Designing an antibody Fv against Vps25

A glutamate in an acidic surface loop was the most distinctive residue of this site, with both chains of the starting antibody converging on it. It belonged to the target, vacuolar protein-sorting-associated protein 25 (Vps25) from Neoptera. All structures and binding outcomes here were predictions about the interface, and none was checked by experiment.

Target sequence: MIIGRLPSEAVLVILEELGKSGNASPLDKSKQRWLIYWHTLEEWGDIIYNWAQESGFIGSVCTLFELTQGEDTTEQEFHGLDTEVLIRSLRMLEIAKKAELILFDDNQGVKFF

Starting Fv: VH: QVQLVQSGAEVKKPGSSVKVSCKASGGNKNDNRISWVRQAPGQGLEWMGWILINFGATNYAQKFQGRVIITADESSNTAYMELNSLKSEDTAVYYCAKRPDYSNDDSDYELILSRLIWGQGTMVTVSS VL: DIVLTQTPLSLPVSLGDQASISCRSSQSLLQSGGINKLHWYLQKPGQSPKLLIYKVSNLASGVPDRFSGSGSGTDFTLKISRVEAEDLGVYFCSQQGRGFRRTFGAGTKLELK

Predicted structure:
Amino acid sequence: MIIGRLPSEAVLVILEELGKSGNASPLDKSKQRWLIYWHTLEEWGDIIYNWAQESGFIGSVCTLFELTQGEDTTEQEFHGLDTEVLIRSLRMLEIAKKAELILFDDNQGVKFF
Amino acid sequence: QVQLVQSGAEVKKPGSSVKVSCKASGGNKNDNRISWVRQAPGQGLEWMGWILINFGATNYAQKFQGRVIITADESSNTAYMELNSLKSEDTAVYYCAKRPDYSNDDSDYELILSRLIWGQGTMVTVSS
Amino acid sequence: DIVLTQTPLSLPVSLGDQASISCRSSQSLLQSGGINKLHWYLQKPGQSPKLLIYKVSNLASGVPDRFSGSGSGTDFTLKISRVEAEDLGVYFCSQQGRGFRRTFGAGTKLELK
Repeated sequence: MIIGRLPSEAVLVILEELGKSGNASPLDKSKQRWLIYWHTLEEWGDIIYNWAQESGFIGSVCTLFELTQGEDTTEQEFHGLDTEVLIRSLRMLEIAKKAELILFDDNQGVKFF
Repeated sequence: QVQLVQSGAEVKKPGSSVKVSCKASGGNKNDNRISWVRQAPGQGLEWMGWILINFGATNYAQKFQGRVIITADESSNTAYMELNSLKSEDTAVYYCAKRPDYSNDDSDYELILSRLIWGQGTMVTVSS
Repeated sequence: DIVLTQTPLSLPVSLGDQASISCRSSQSLLQSGGINKLHWYLQKPGQSPKLLIYKVSNLASGVPDRFSGSGSGTDFTLKISRVEAEDLGVYFCSQQGRGFRRTFGAGTKLELK
């Protein structure tokens, strides 16, 4: 209960903080509607990395399309994940030196280490 | 809309090499993971390996490791399969295949993901 | 690489017969979450293979319900409850393994007696 007592500014601040962790994303530029996600960016990164290990992709390249829309990931929680959230999650893996995003022209891929 | 067009039939001598091309036209270049599969006359299908055209990443079946080289030309969206040290048992039809492209059509999703688009096949005959 | 062994290699039938085709894997195909990525294809003369059944038991679109698939781990079976003329051809099992690697069985030719 009680969220109805928060001013609009407080709700937006909370949503912006969730956005920094990858738990929320605005649906429009006015930030009137938001998507809420089950995992933080780091958690999404870990989930994706564990899949890459089990699926034999360490040292190889996957496309971002294959990760969210490919047949090999239909059973994975990250299947259908928003592209912006996906990229931000993979950047967490880059920071941890577990992946490298490969973005050039209209190509979008990731190499796992 | 994706079409895979392969090079024409070839007759080769034992010990030589063959290089088959597969041009992908239409579709999304970012998702071009092209597989090579062969089928000897009256025999089953053998997966040989794949290439991710724009990234150059490859993976080879253990049986063909060391004999097959898969390459690509990104500018023409063409994959190549070169099989070295040919023997008579390498006589087969060689196919390229890839997953279909898809749009945001929910009703066709699982069907599209589960299917392969196949090239027309390239007959390679190895004889003296 | 995983080897798939199909039996029988030739299966002569009369129209209306039941048919059963076995596919045995050299290694378990059972992944985390209880998933087996074992598929069945039908190839008719002069045509490329067409998907019949994906992930053991799921019928592809347009495949009649006289087709069924079962199994787990290393042993898988395709059954046709009542063979029709359009069912004749060569049946392949295929597995979808680590690193987008695939292997195929040698095929079972379903043909008229």

Binder residues are marked HC for the heavy chain or LC for the light chain, and numbering is sequential along each chain. The glutamate was target E71, and with nearby E66, D72 and E75 it formed a negatively charged patch. The site also included a less polar strand surface around target V61, T63 and I102. Each step mutated the running best and was compared with it.

Step 1 was LC F100A, in CDR-L3. The phenylalanine had rested against target F57, E66 and D72. Predicted affinity fell. Alanine only grazed F57 and D72, and the salt bridge from LC K37 to target D72 disappeared. The ring probably filled a space that a methyl group could not.

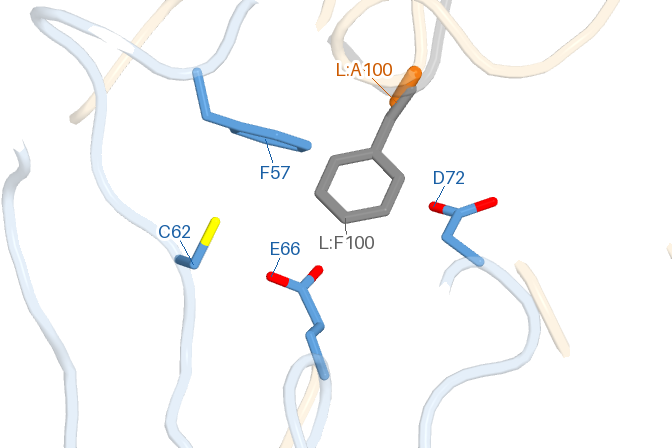
LC F100A near target F57, C62, E66 and D72, with the old side chain in gray, the new one in orange and target residues in blue. In every panel, a dashed line is a polar contact in that particular model; the text goes by what most predictions agree on, which may be fewer bonds.

Step 2 made LC R98K in the same loop, where arginine had lain against target S55 and G56. The design ranked higher and became the running best. Lysine stayed against S55 and donated a hydrogen bond to the backbone of target E54. Both side chains are positive, so the benefit presumably came from fit, although that hydrogen bond did not persist in every later model.

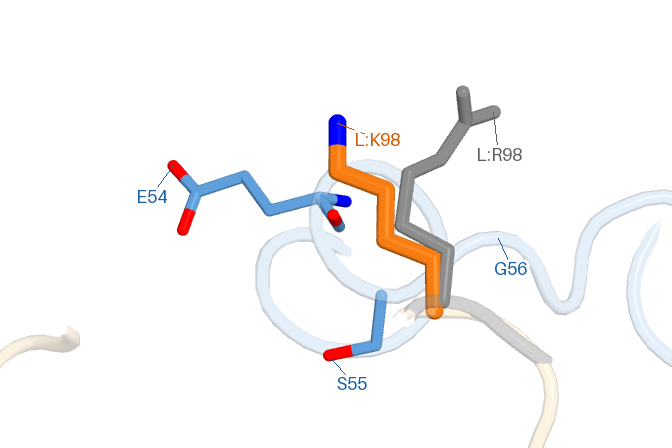
LC R98K beside target E54, S55 and G56.

Step 3 combined HC A57S + HC L113R. The alanine, in CDR-H2, had touched target V61, and the leucine, in CDR-H3, had touched target E71. Predicted binding was weaker. Each new residue kept its partner and added a hydrogen bond to that partner's backbone, but LC K37 lost its own bond to the E71 backbone and HC Y102 left target F65. The new bonds may have come at the expense of better contacts, though neither mutation could be blamed individually.

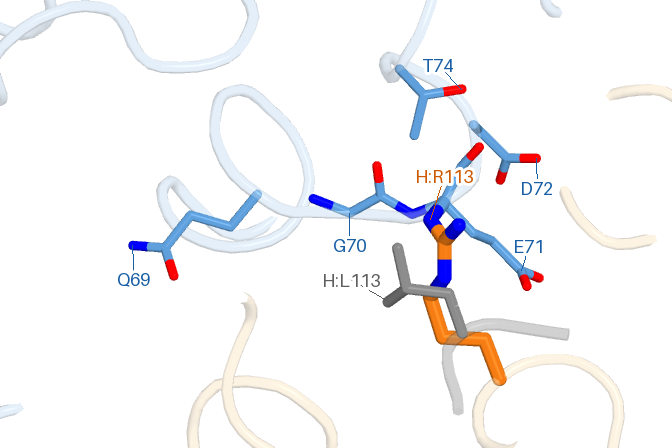
HC L113R with target Q69, G70, E71, D72 and T74.

Step 4, HC L111E, changed a CDR-H3 leucine that had no consistent contact with the target. It ranked lower. Glutamate made no lasting contact either, so the contacts did not explain the result. An effect on loop shape, or longer-range repulsion from the acidic patch, was possible.

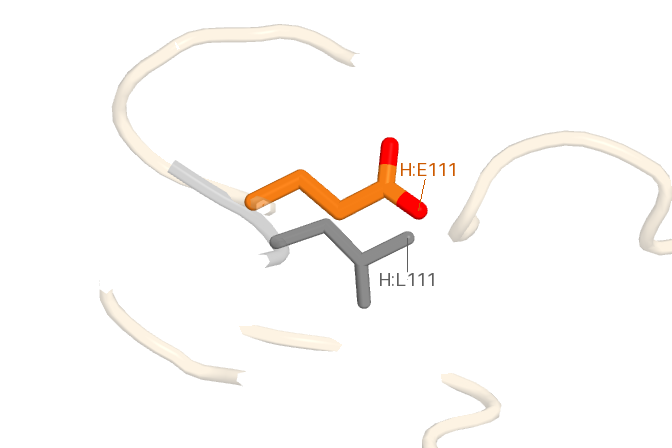
HC L111E, with no target residue near enough to be drawn.

Step 5 paired HC D31W + HC Y102T. The CDR-H1 aspartate had touched target F65, while the CDR-H3 tyrosine had touched F65 and Q69. Predicted affinity was essentially unchanged, and the pair was not kept. Tryptophan spread across target F65, E66, Q69 and G70, whereas threonine dropped out of the interface. One aromatic ring may have compensated for the loss of another on the same surface.

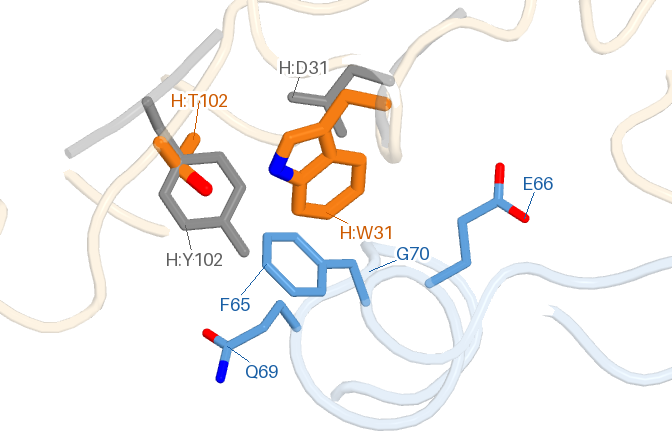
HC D31W + HC Y102T with target F65, E66, Q69 and G70.

Step 6 introduced HC R99H + LC I35V. In the running best, the CDR-H3 arginine formed a salt bridge with target E66, and the CDR-L1 isoleucine leaned on target E75. The pair was predicted to diminish binding. Valine still reached E75, but histidine merely brushed target E71, and new contacts elsewhere did not make up the difference. Histidine is mostly uncharged at neutral pH, making the lost bridge a likely cause, though the valine could have contributed.

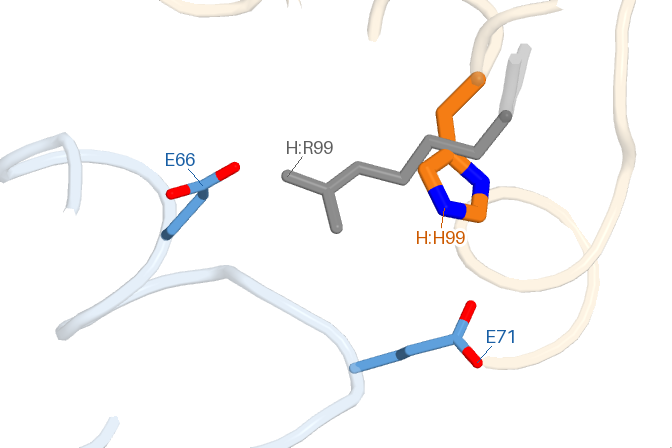
HC R99H near target E66 and E71.

Step 7 changed that arginine alone, with HC R99E replacing the partner of target E66. Predicted affinity fell sharply. The salt bridge was gone, and the new carboxylate sat close to that of target E71. Read with step 6, this suggested that the position needed positive charge, and that reversing the charge cost more than removing it.

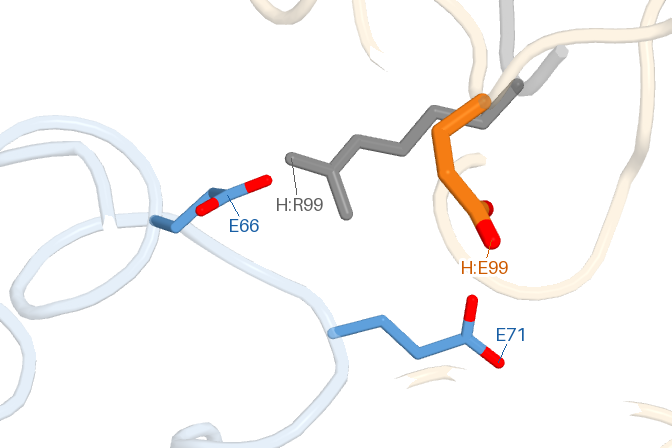
HC R99E near target E66 and E71.

Step 8 made HC N54R + HC A57E in CDR-H2. The asparagine had hydrogen-bonded to target N107, and the alanine had sat against target V61. The design ranked lower. Arginine lost the hydrogen bond but stayed against N107, reached target F104 and formed a salt bridge with D106. Glutamate remained beside V61. Either the lost bond or a charge placed against a hydrophobic valine might have outweighed the new bridge.

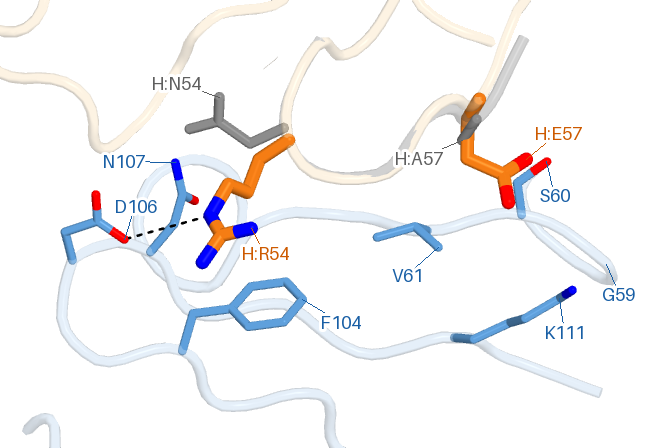
HC N54R + HC A57E among target residues including V61, F104, D106 and N107.

Step 9 was HC L52I, at a CDR-H2 leucine that had lain across target V61 and T63. Predicted binding was much weaker. Isoleucine held on to V61 but lost T63, while a hydrogen bond appeared between framework residue HC E74 and target N107. Isoleucine has the same volume as leucine but branches closer to the backbone, so this strand surface probably demanded a particular shape as well as hydrophobicity.

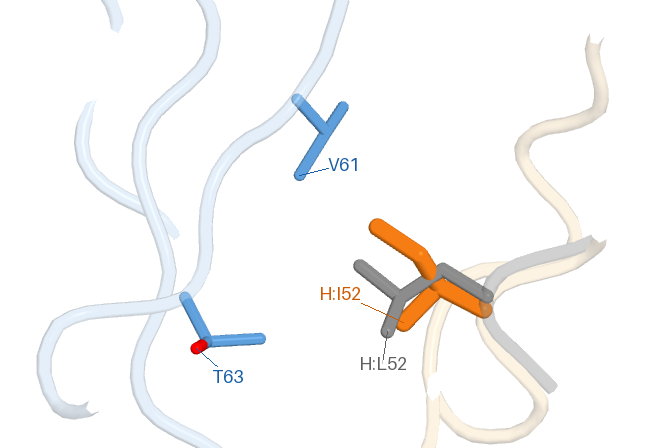
HC L52I with target V61 and T63.

Step 10 joined HC D31N + LC I35K. The aspartate had contacted target F65, and the isoleucine target E75. Predicted affinity rose, and both mutations joined LC R98K in the running best. Lysine formed a salt bridge with E75, and asparagine stayed against F65. Next door, HC N30 left F65 and hydrogen-bonded to the backbones of target D106 and Q108, while HC F55 gained contact with target T63. Both mutations made the binder more positive, which plausibly suited the acidic site, but their contributions could not be separated.

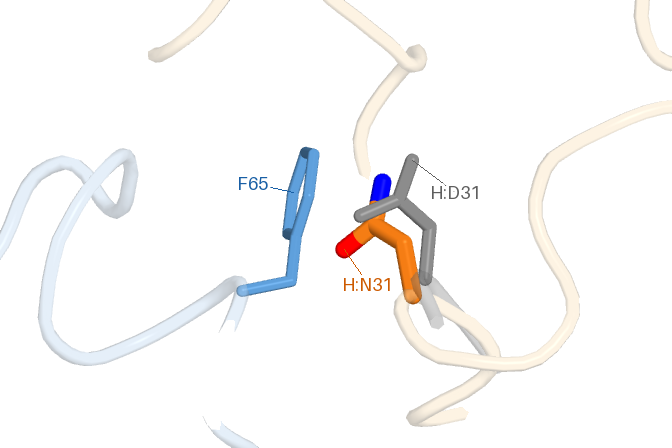
HC D31N beside target F65.

Step 11, HC N32Y, replaced a CDR-H1 asparagine that had no stable partner on the target. Predicted affinity was lower. Tyrosine found no partner either, and contacts were lost between HC Y102 and target F65 and between HC L113 and target G70. The bulky ring may have shifted CDR-H3 indirectly.

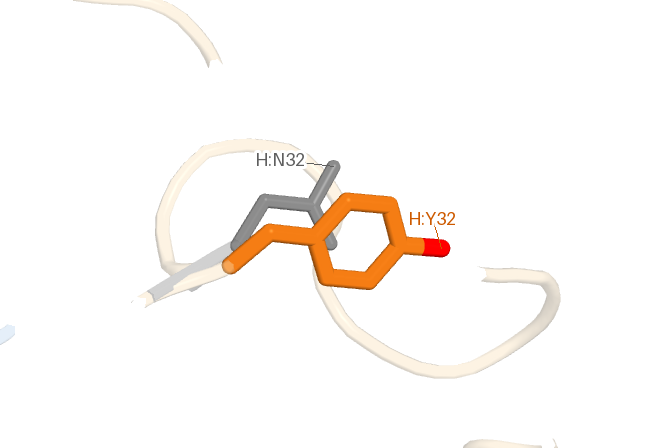
HC N32Y, with no target residue within drawing distance.

Step 12 tried HC N32Y + HC L113R together. The asparagine had stood clear of the target, while the leucine had covered target G70 and E71. The combination was predicted to diminish binding. Arginine again bonded to the E71 backbone, and LC S32 gained a hydrogen bond to target E54, but HC N30 lost its bonds to target T63 and Q108. Since HC N32Y had already ranked lower alone, this showed only that the arginine did not rescue it.

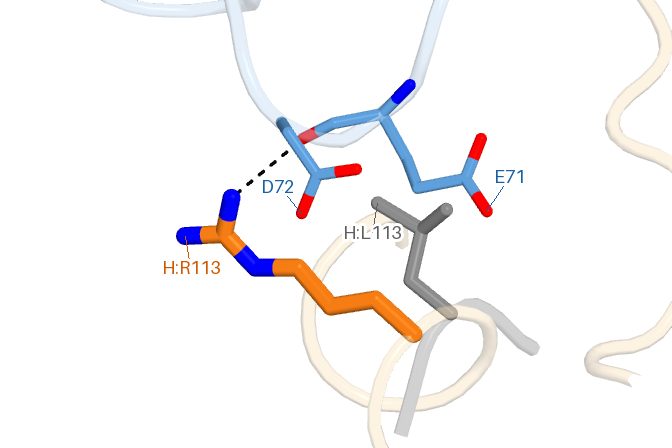
HC L113R near target E71 and D72, with the old binder laid onto the new pose.

Step 13 was HC N30D, in CDR-H1. This asparagine had hydrogen-bonded through its backbone to target T63, and had also bonded to the backbones of target D106 and Q108. Predicted binding weakened. Aspartate kept the T63 bond and touched target F65, but lost D106 and Q108. The likely reason was that a side-chain amide can donate hydrogen bonds to backbone carbonyls, whereas a carboxylate cannot.

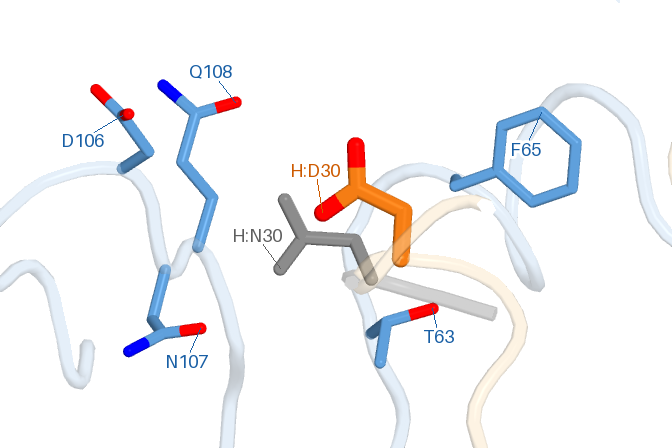
HC N30D with target T63, F65, D106, N107 and Q108.

Step 14 combined HC Y102L + LC K37A. The tyrosine had lain against target F65 and Q69 and bonded to the backbones of Q69 and G70. The CDR-L1 lysine had touched target E71, bonded to its backbone and formed a salt bridge with D72. The design ranked far lower. Leucine preserved the packing without the hydrogen bonds, and alanine made no lasting contact. Stripping polar partners from the acidic loop probably explained the drop, though each mutation's share was unknown.

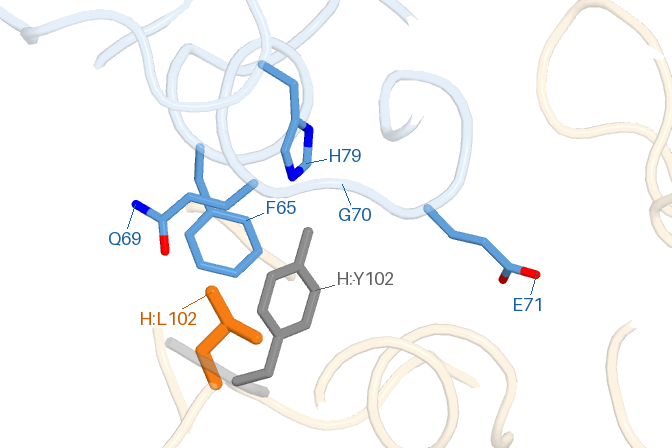
HC Y102L with target F65, Q69, G70, E71 and H79.

Step 15, LC K37R, changed only the lysine that had engaged target E71 and D72. Predicted affinity held about level, so lysine stayed. Arginine retained the bond to the E71 backbone and formed salt bridges with target E71, D72 and E75. Either cation seemed to serve, and the extra bridges may have been offset by the cost of removing water from charged groups.

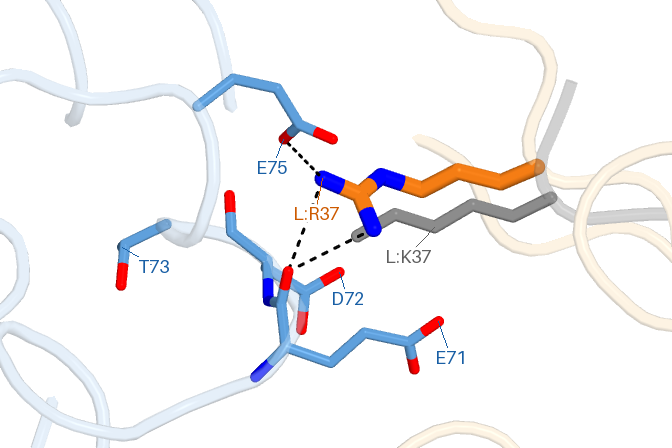
LC K37R beside target E71, D72, T73 and E75.

Step 16 made LC G99N in CDR-L3, where glycine had shared a backbone-to-backbone hydrogen bond with target S55. The design ranked about the same, and glycine was retained. Asparagine preserved that bond, touched target F57 and hydrogen-bonded to target S60. There was apparently room for a side chain, but the added contacts brought no clear predicted benefit.

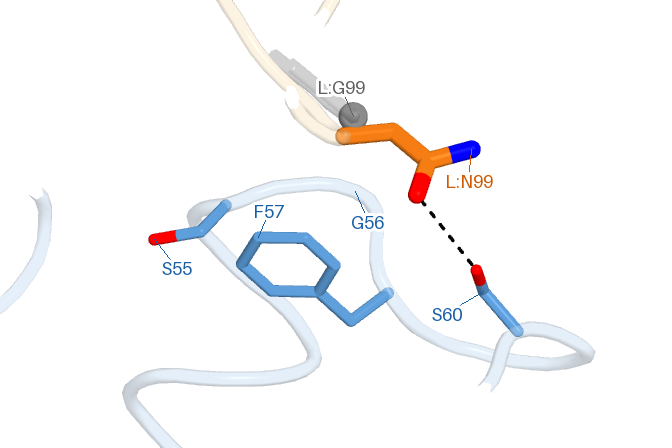
LC G99N with target S55, G56, F57 and S60.

Step 17 paired HC K29F + HC I53V. The CDR-H1 lysine had only skimmed target D106 and N107, and the CDR-H2 isoleucine had no regular target contact. Predicted affinity was much lower. Neither new residue engaged the target, but HC N30 lost its hydrogen bonds to target T63, D106 and Q108. One or both mutations probably disturbed the loop conformation that held HC N30 in place.

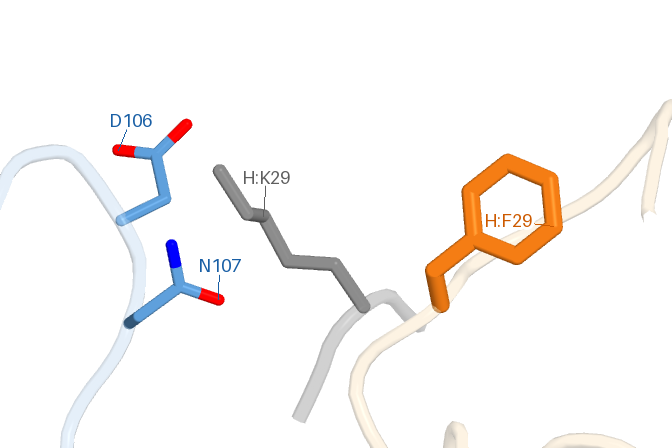
HC K29F with target D106 and N107.

The best design overall came from step 10 and carried HC D31N + LC I35K + LC R98K. It ranked far higher than the start, and its interface was predicted with moderate confidence.

Final Fv: VH: QVQLVQSGAEVKKPGSSVKVSCKASGGNKNNNRISWVRQAPGQGLEWMGWILINFGATNYAQKFQGRVIITADESSNTAYMELNSLKSEDTAVYYCAKRPDYSNDDSDYELILSRLIWGQGTMVTVSS VL: DIVLTQTPLSLPVSLGDQASISCRSSQSLLQSGGKNKLHWYLQKPGQSPKLLIYKVSNLASGVPDRFSGSGSGTDFTLKISRVEAEDLGVYFCSQQGKGFRRTFGAGTKLELK

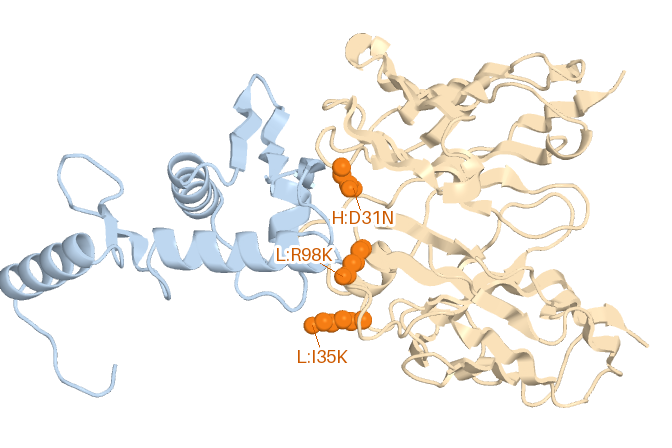
The whole final complex, with the target in pale blue, the binder in pale orange and side chains that differ from the start as orange spheres.

The predictions favored positive side chains facing the target's acidic patch: arginine at HC 99 near target E66 and E71, and lysine or arginine at LC 37 near target D72. Lysine at LC 35, opposite target E75, was favored together with asparagine at HC 31, and lysine was preferred to arginine at LC 98 beside target S55. Packing called for leucine at HC 52 across target V61 and T63, and a large side chain such as phenylalanine at LC 100 against target F57. Hydrogen bonds to the target's backbone came from asparagine at HC 30 and tyrosine at HC 102, although the tyrosine was never changed alone. HC R33 and HC F55 also carried the modelled interface, against target E66 and the strands respectively, but went untested.

The predictions argued against acidic residues at HC 30, HC 99 and HC 111, isoleucine at HC 52, and a bulky ring at HC 32. They also suggested caution with loop residues that made little contact themselves, and with any mutation that bought a new hydrogen bond or salt bridge by displacing contacts already in place.